The target is a thioesterase superfamily protein from Hoyosellaceae.

Target sequence: MADTYKCQVEVRWGDSDMLGHVNNTKFIEYAQEARVRFIAENFGHAFTAGKAVVVRHLEADFERPLFTESGPVTVELEVLTIGTSSFTIRHRVFDNAGQRAGALTAVLVAFSTTSNSSRPLEPAEREGLEAYLVTEE

Starting minibinder sequence: SNEYELLSAIIPTKDPKKGEEIFEKLLSASPEEFKKIAEEAREELKKSVEEGGPKYLFEIIIPAN

Computed backbone of the complex, before any changes:
């Protein structure tokens, strides 16, 4: 079975509204922080100047509220698909008691800032993604 | 002392054409300008929640160096 990438993201007291709820858009920000760390750790030296990744499509389910004291949250990432230039990541967000509060799915596209267009994934980038590729179904 | 620094932005927008304009700006921005645009967009995203959320958003991640 594929590995699951996990990281912890802090909930800042400023993330919450006057009612004590973490704003639902923070799920998007927590997922982004996890994606940034995932890329930094798994694309490595192959992800150099002239390259980018862009989120083309994002879906989010807000299942349970988070509060300031729900942090740190754990974000779990798994790779669902790997194409020539694109890949899909599933994120699951858990409170500090291990209860799932939300889920997000993002489609990312490898991009070249030199050609201003999508680009094929580099071999090292593909390898980093494959380590977390789920083979379900 | 971070060996690999990445820059990232979440950009809410009212329509795809404005999104493309911001995207192009981010691609050519210096690291300082990128961070400034990303910070401003974060504040805009926060405000948009009070109004029901943005119609469109995109994210970009690039190496810092």
């Amino acid at each position: 079975m594929a590995d699951t990438y996990k990281c912890q993201v802090e909930v800042r007291w400023g993330d919450s509204d006057m009612l004590g709820h973490v704003n639902n858009t923070k799920f998007i920000e927590y997922a982004q922080e996890a994606r940034v760390r995932f890329i930094a750790e798994n694309f490595g030296h192959a992800f150099t100047a002239g390259k980018a990744v862009v989120v083309r499509h994002l879906e989010a389910d807000f299942e349970r509220p988070l509060f300031t004291e729900s942090g740190p949250v754990t974000v779990e990432l798994e790779v669902l698909t790997i194409g020539t230039s694109s890949f899909t990541i599933r994120h699951r967000v858990f409170d500090n008691a291990g209860q799932r509060a939300g889920a997000l799915t993002a489609v990312l596209v490898a991009f070249s800032t030199t050609s201003n267009s999508s680009r094929p994934l580099e071999p090292a980038e593909r390898e980093g993604l494959e380590a977390y590729l789920v083979t379900e179904e | 002392s971070n060996e690999y620094e990445l820059l990232s932005a979440i950009i809410p927008t009212k329509d795809p054409k404005k999104g493309e304009e911001i995207f192009e700006k981010l691609l050519s921005a210096s690291p300082e300008e990128f961070k400034k645009i990303a910070e401003e967009a974060r504040e805009e995203l926060k405000k948009s929640v009070e109004e029901g959320g943005p119609k469109y958003l995109f994210e970009i991640i690039i190496p810092a160096n």

All structures and binding outcomes described here were computed by a predictive model, not measured.

## Ile10Leu

Ile10Leu, in the binder's first strand, was predicted to boost binding. Isoleucine had rested against Ile28, Glu29 and Gln32 of a target helix. Leucine kept Ile28 and Gln32 but released Glu29, and binder Glu59 also lost contact with target Gln32. Fewer contacts do not explain a gain, although leucine's different branching may have fitted the helix more comfortably. This variant became the running best.

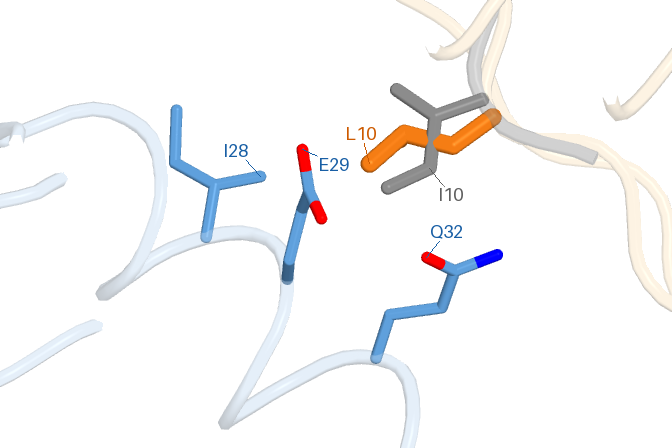
Ile10Leu, with the old side chain in gray, the new one in orange, and target Ile28, Glu29 and Gln32 in blue. Throughout, dashed lines are the polar contacts of just the one model drawn; the text counts only contacts that most of the models share.

## Val49Asn

With Val49Asn, in the binder's second helix, the modelled interface deteriorated. Valine had touched target Thr25, whereas asparagine reached both Thr25 and Asn23, and several contacts appeared elsewhere. Those additions leave the loss unexplained, but a polar amide may have been costly to shield from water where a hydrophobic group had sat. Val49 was retained.

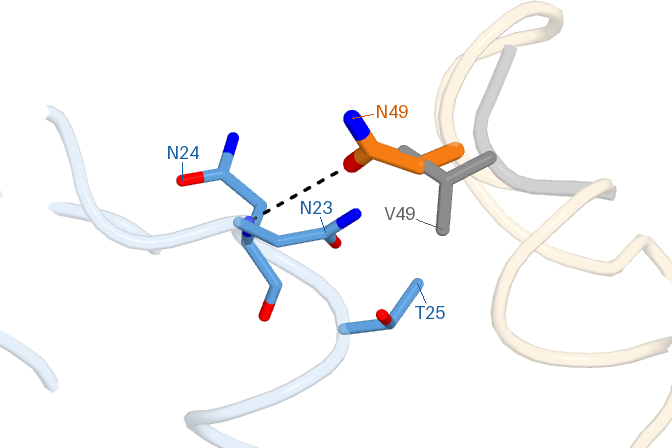
Val49Asn beside target Asn23, Asn24 and Thr25.

## Leu45Phe

The Leu45Phe variant scored below the running best and was set aside. Position 45 lay one helical turn from binder Val49, and both leucine and phenylalanine met target Thr25. The larger, stiffer ring found no new partner, so it probably added bulk without improving the fit.

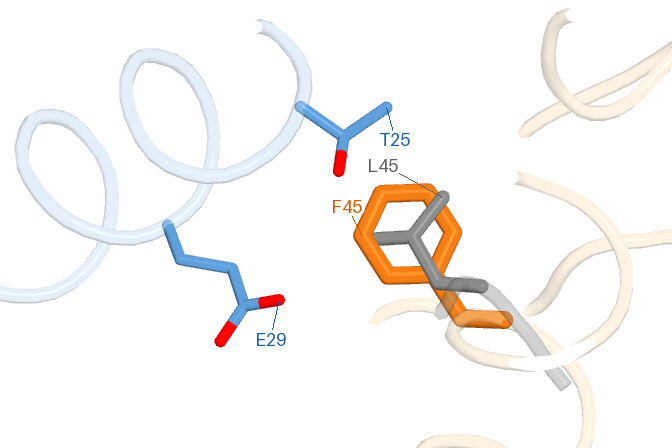
Leu45Phe with target Thr25 and Glu29.

## Leu57Val

Leu57Val, in the binder's second strand, was expected to hurt binding. Leucine had bridged target Ile28, in a helix, and target Leu58, in a strand. The variant could not be placed reliably on the target, so its contacts were unknown, but valine was plausibly too short to span these hydrophobic residues. Leu57 stayed.

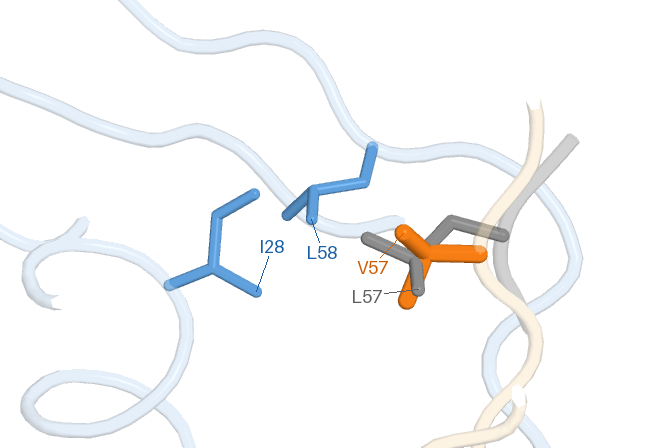
Leu57Val with target Ile28 and Leu58.

## Leu6Phe/Pro63Tyr

Leu6Phe/Pro63Tyr made the design far less likely to bind, by the model, and was dropped. In the first strand, Leu6 had nestled among target Val36, Ile39, Ala40 and Phe47; in the second, Pro63 had lain against target Phe47 and Thr48. No dependable arrangement emerged for the variant. Aromatic rings may have crowded this largely hydrophobic patch, though neither replacement was tested alone.

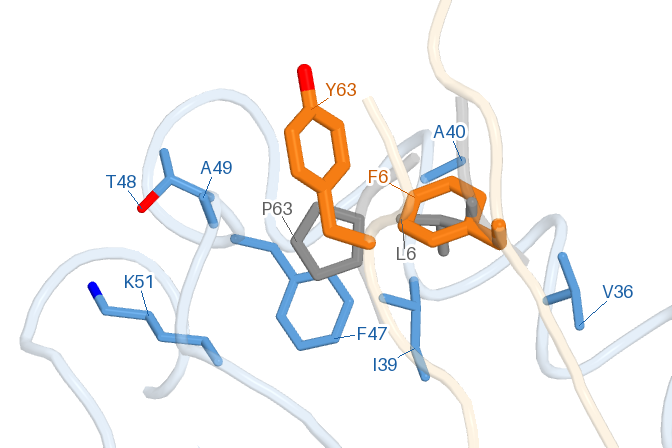
Leu6Phe/Pro63Tyr with target Val36, Ile39, Ala40, Phe47 and Thr48.

## Asn65Ile

Asn65Ile, at the binder's C-terminus, was predicted to diminish binding. Both side chains only grazed target Ala49, so the contacts offered no explanation. The running best kept its asparagine.

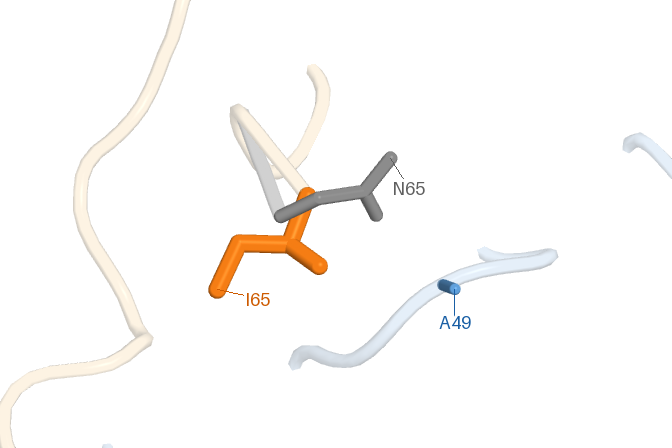
Asn65Ile near target Ala49.

## Glu59Gln

Glu59Gln, in the second strand, scored below the running best. Glutamate had formed a salt bridge with target Arg35, while also touching target Val55 and pairing with it through a backbone hydrogen bond. Glutamine preserved the Val55 interactions and added contact with target Gln32, but offered Arg35 only a neutral hydrogen bond. Because the two side chains are nearly alike in shape, the lost charge was the likeliest cause. Glu59 was kept.

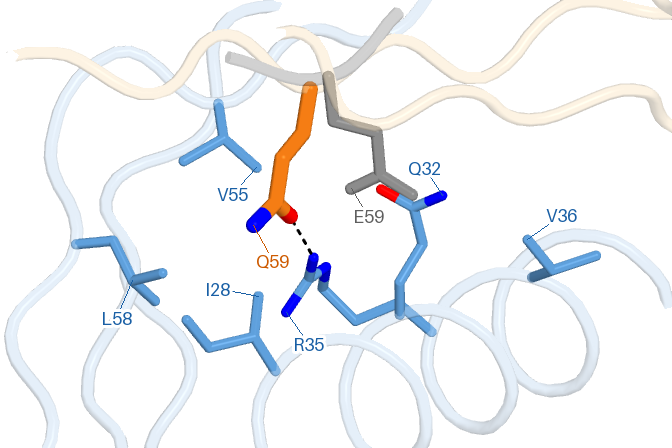
Glu59Gln with target Gln32, Arg35 and Val55.

## Ala9Val/Arg42Lys

The modelled interface deteriorated sharply with Ala9Val/Arg42Lys, and neither replacement was adopted. Ala9, in the first strand, had only brushed target Gln32. Arg42, in the second helix, had made a salt bridge with target Glu29 while lying near the like charge of target Lys26. The variant's placement was uncertain. Lysine keeps the charge but lacks arginine's broad hydrogen-bonding group, and valine needs more room than alanine; either difference could have mattered.

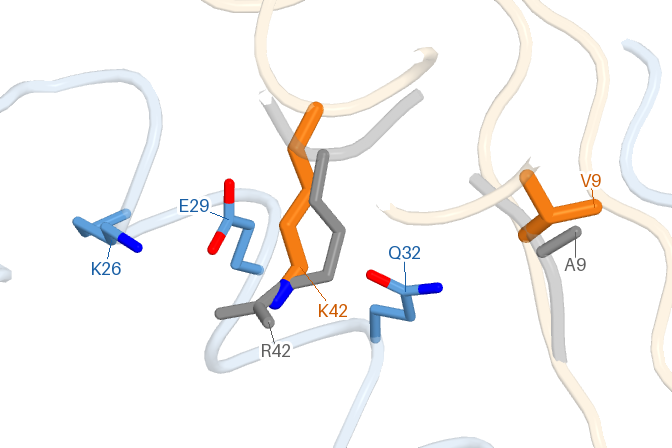
Ala9Val/Arg42Lys with target Lys26, Glu29 and Gln32.

## Ile61Val

Ile61Val was expected to hurt binding severely and was not kept. Ile61 had joined the binder's second strand to target Val53 through a backbone hydrogen bond. Valine could in principle make the same bond, yet the model found no convincing way to dock the variant. That contact therefore did not explain the result; isoleucine's extra carbon may have helped seat the strand.

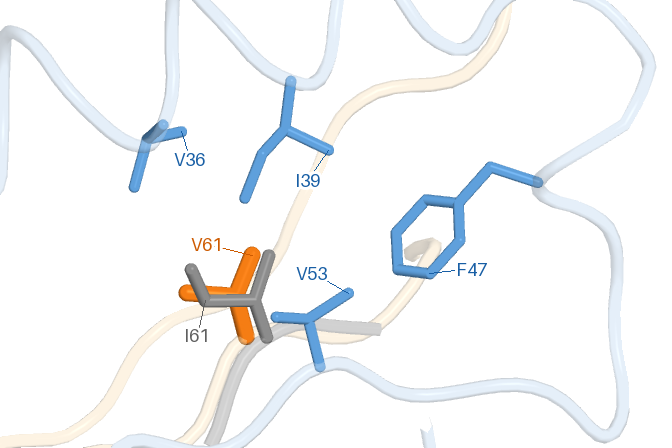
Ile61Val with target Val36, Ile39, Phe47 and Val53.

## Leu10Glu/Phe58Tyr

Leu10Glu/Phe58Tyr scored far below the running best and was discarded. Leu10 had leaned on target Ile28 and Gln32, whereas Phe58, in the second strand, had made only glancing contact with target Val55. The new contacts could not be assigned with confidence. A carboxylate beside the target's hydrophobic Ile28 and acidic Glu29 would plausibly be unfavorable, but the tyrosine may also have contributed.

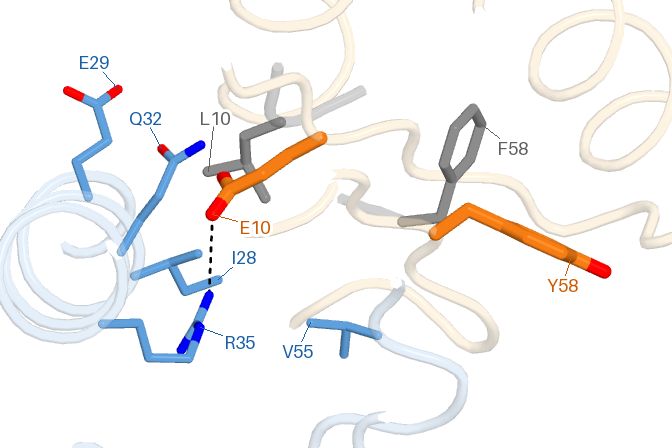
Leu10Glu/Phe58Tyr with target Ile28, Glu29, Gln32 and Val55.

## Ile61Lys

By the model, the Ile61Lys variant was much less likely to bind. The running best had paired backbones with target Val53 here, but the variant had no well-defined position on the target. Since both a shorter hydrophobic residue and a long charged one fared badly, the site seemed to need isoleucine's shape and probably its nonpolar character. Ile61 remained.

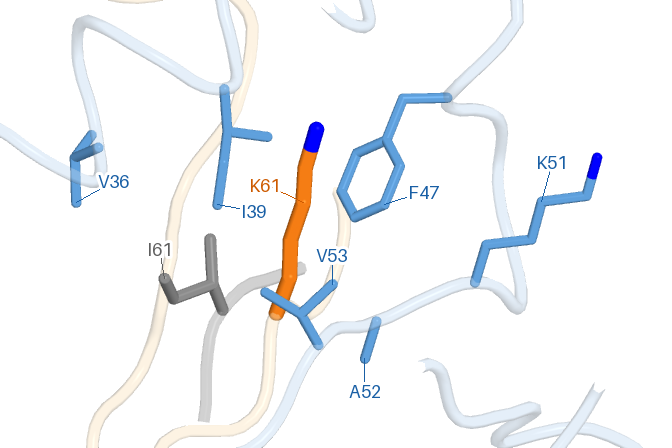
Ile61Lys with target Val36, Ile39, Phe47 and Val53.

## Glu59Pro/Asn65Asp

Glu59Pro/Asn65Asp was predicted to diminish binding greatly and was left behind. Glu59 had held target Arg35 by charge and target Val55 through the backbone, while Asn65 had scarcely reached target Ala49. No reliable complex resulted. Proline lacks both a charge and a backbone amide hydrogen, so it probably disrupted the salt bridge and strand pairing together, although the terminal aspartate's effect was not separated out.

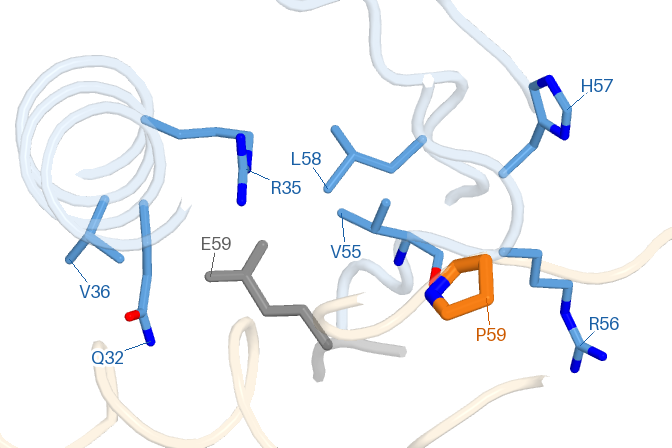
Glu59Pro, laid onto the earlier design's pose, with target Gln32, Arg35 and Val55.

## Ala9Val/Arg42Leu

Ala9Val/Arg42Leu scored far below the running best, which stayed unchanged. Leucine could not reproduce Arg42's salt bridge to target Glu29, and the variant's docking was too uncertain to show how valine sat near target Gln32. Both variants at position 42 also carried Ala9Val, so the shared valine explained the losses as readily as the missing arginine.

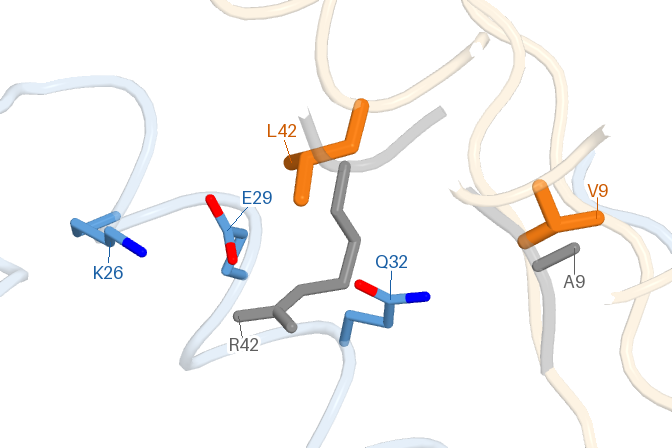
Ala9Val/Arg42Leu with target Lys26, Glu29 and Gln32.

## Tyr4Pro/Asn65Gln

The modelled interface improved with Tyr4Pro/Asn65Gln, which altered both terminal loops. Tyr4 had touched target Gly44, and proline reached target Ala40 as well. Nearby, binder Asn2 gained a backbone hydrogen bond to target His45, and binder Glu3 met target Glu41 despite their like charges. Gln65 made no lasting contact, where asparagine had skimmed target Ala49. Proline's rigidity may have settled the N-terminus against the target, but its effect was not isolated. Both replacements entered the running best.

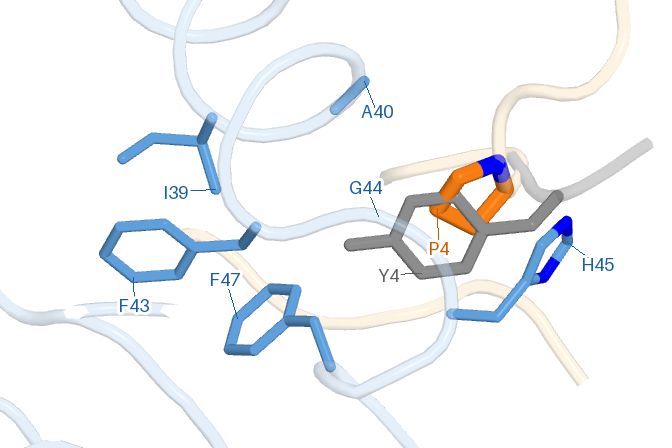
Tyr4Pro with target Ala40, Gly44 and His45.

## Phe23Tyr/Leu45His

Phe23Tyr/Leu45His was expected to hurt binding badly and was not carried forward. Phe23, in the first helix, had covered target Val54 and Phe111, and Leu45 had met target Thr25. The model could not position the variant confidently. Each replacement put a polar group where a hydrophobic side chain had made contact, and either might have been responsible.

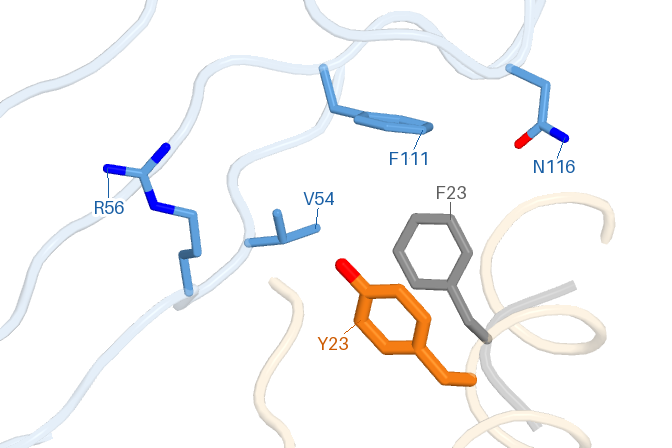
Phe23Tyr with target Val54, Arg56, Phe111 and Asn116.

## Phe23Val/Ile60Val

Phe23Val/Ile60Val made the design more likely to bind, by the model, and became the running best. Val23 kept contact with target Val54 but gave up Phe111. In the second strand, Ile60 had lightly touched target Ala52 and Val53, and valine brushed only Val53.

Elsewhere, binder Glu20, Leu27 and Leu45 gained contacts with target Arg56, Val54 and Ile28, respectively, while binder Glu24 lost its hydrogen bond to target Asn116. The smaller side chains may have let the binder's helices settle closer, though the credit could not be divided between the replacements.

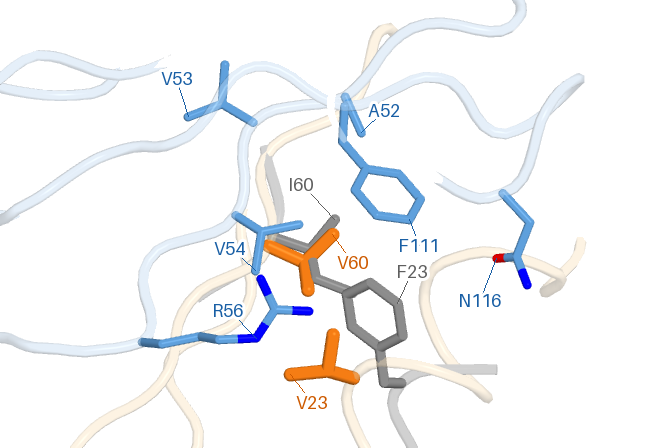
Phe23Val/Ile60Val with target Ala52, Val53, Val54, Arg56 and Phe111.

## Val23Tyr

Val23Tyr was predicted to diminish binding sharply, so Val23 stayed. Tyrosine still touched target Val54 and added a hydrogen bond to the backbone of target Val55, but binder Glu20 and Leu27 lost their contacts with target Arg56 and Val54. The ring may have propped the helix away. Size alone seemed an incomplete explanation, because phenylalanine had been tolerated earlier; accommodating the hydroxyl probably carried a further cost.

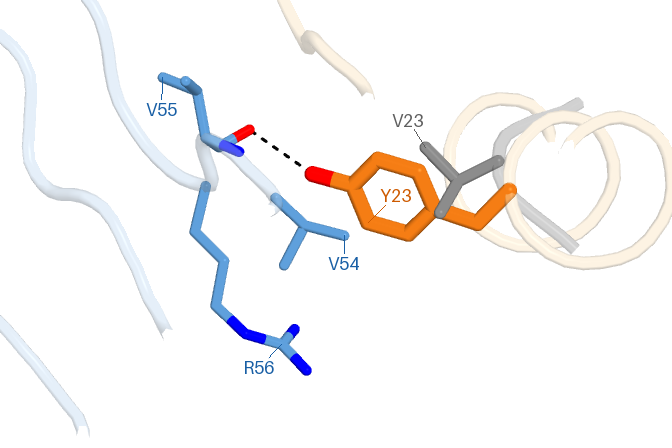
Val23Tyr with target Val54, Val55 and Arg56.

## The final design

The best design overall carried Tyr4Pro/Ile10Leu/Phe23Val/Ile60Val/Asn65Gln. It scored far above the starting design, and its interface was predicted with confidence.

Final sequence: SNEPELLSALIPTKDPKKGEEIVEKLLSASPEEFKKIAEEAREELKKSVEEGGPKYLFEVIIPAQ

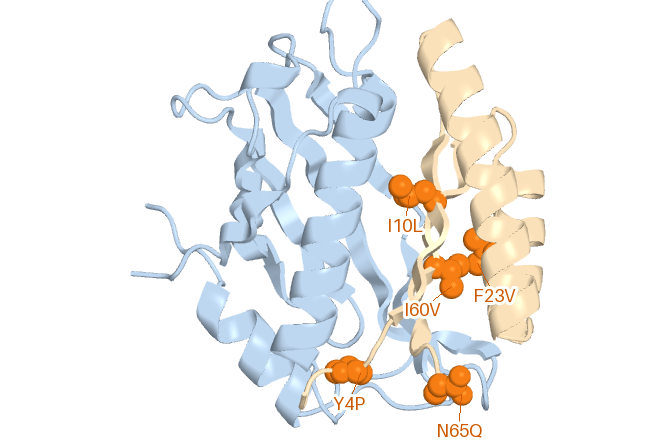
The final complex, with the target in pale blue, the binder in pale orange, and side chains that differ from the start as orange spheres.

## What the target asked of a binder

The predictions favored a binder strand paired with the target's backbone at Val53 and Val55. On that strand they preferred isoleucine at position 61, a negatively charged glutamate at 59 facing target Arg35, and a leucine at 57 long enough to reach target Ile28 and Leu58.

Around it, they favored nonpolar side chains of modest size: binder Leu6 and Pro63 around target Phe47, Leu10 against target Gln32, Leu45 and Val49 by target Thr25, and Val23 and Leu27 over target Val54. Binder Arg42 and Glu20 supplied salt bridges to target Glu29 and Arg56, although neither was tested alone. Pro4 with Gln65, and Val23 with Val60, were favored as pairs.

The predictions argued against shortening binder residues 57 or 61, neutralizing 59, or placing lysine at 61, asparagine at 49, phenylalanine at 45, isoleucine at 65 or tyrosine at 23. Paired replacements also cast doubt on proline at 59, glutamate at 10, valine at 9 and aromatic rings at 6 and 63. Added contacts did not by themselves improve predicted binding; matching shape and charge appeared to matter more.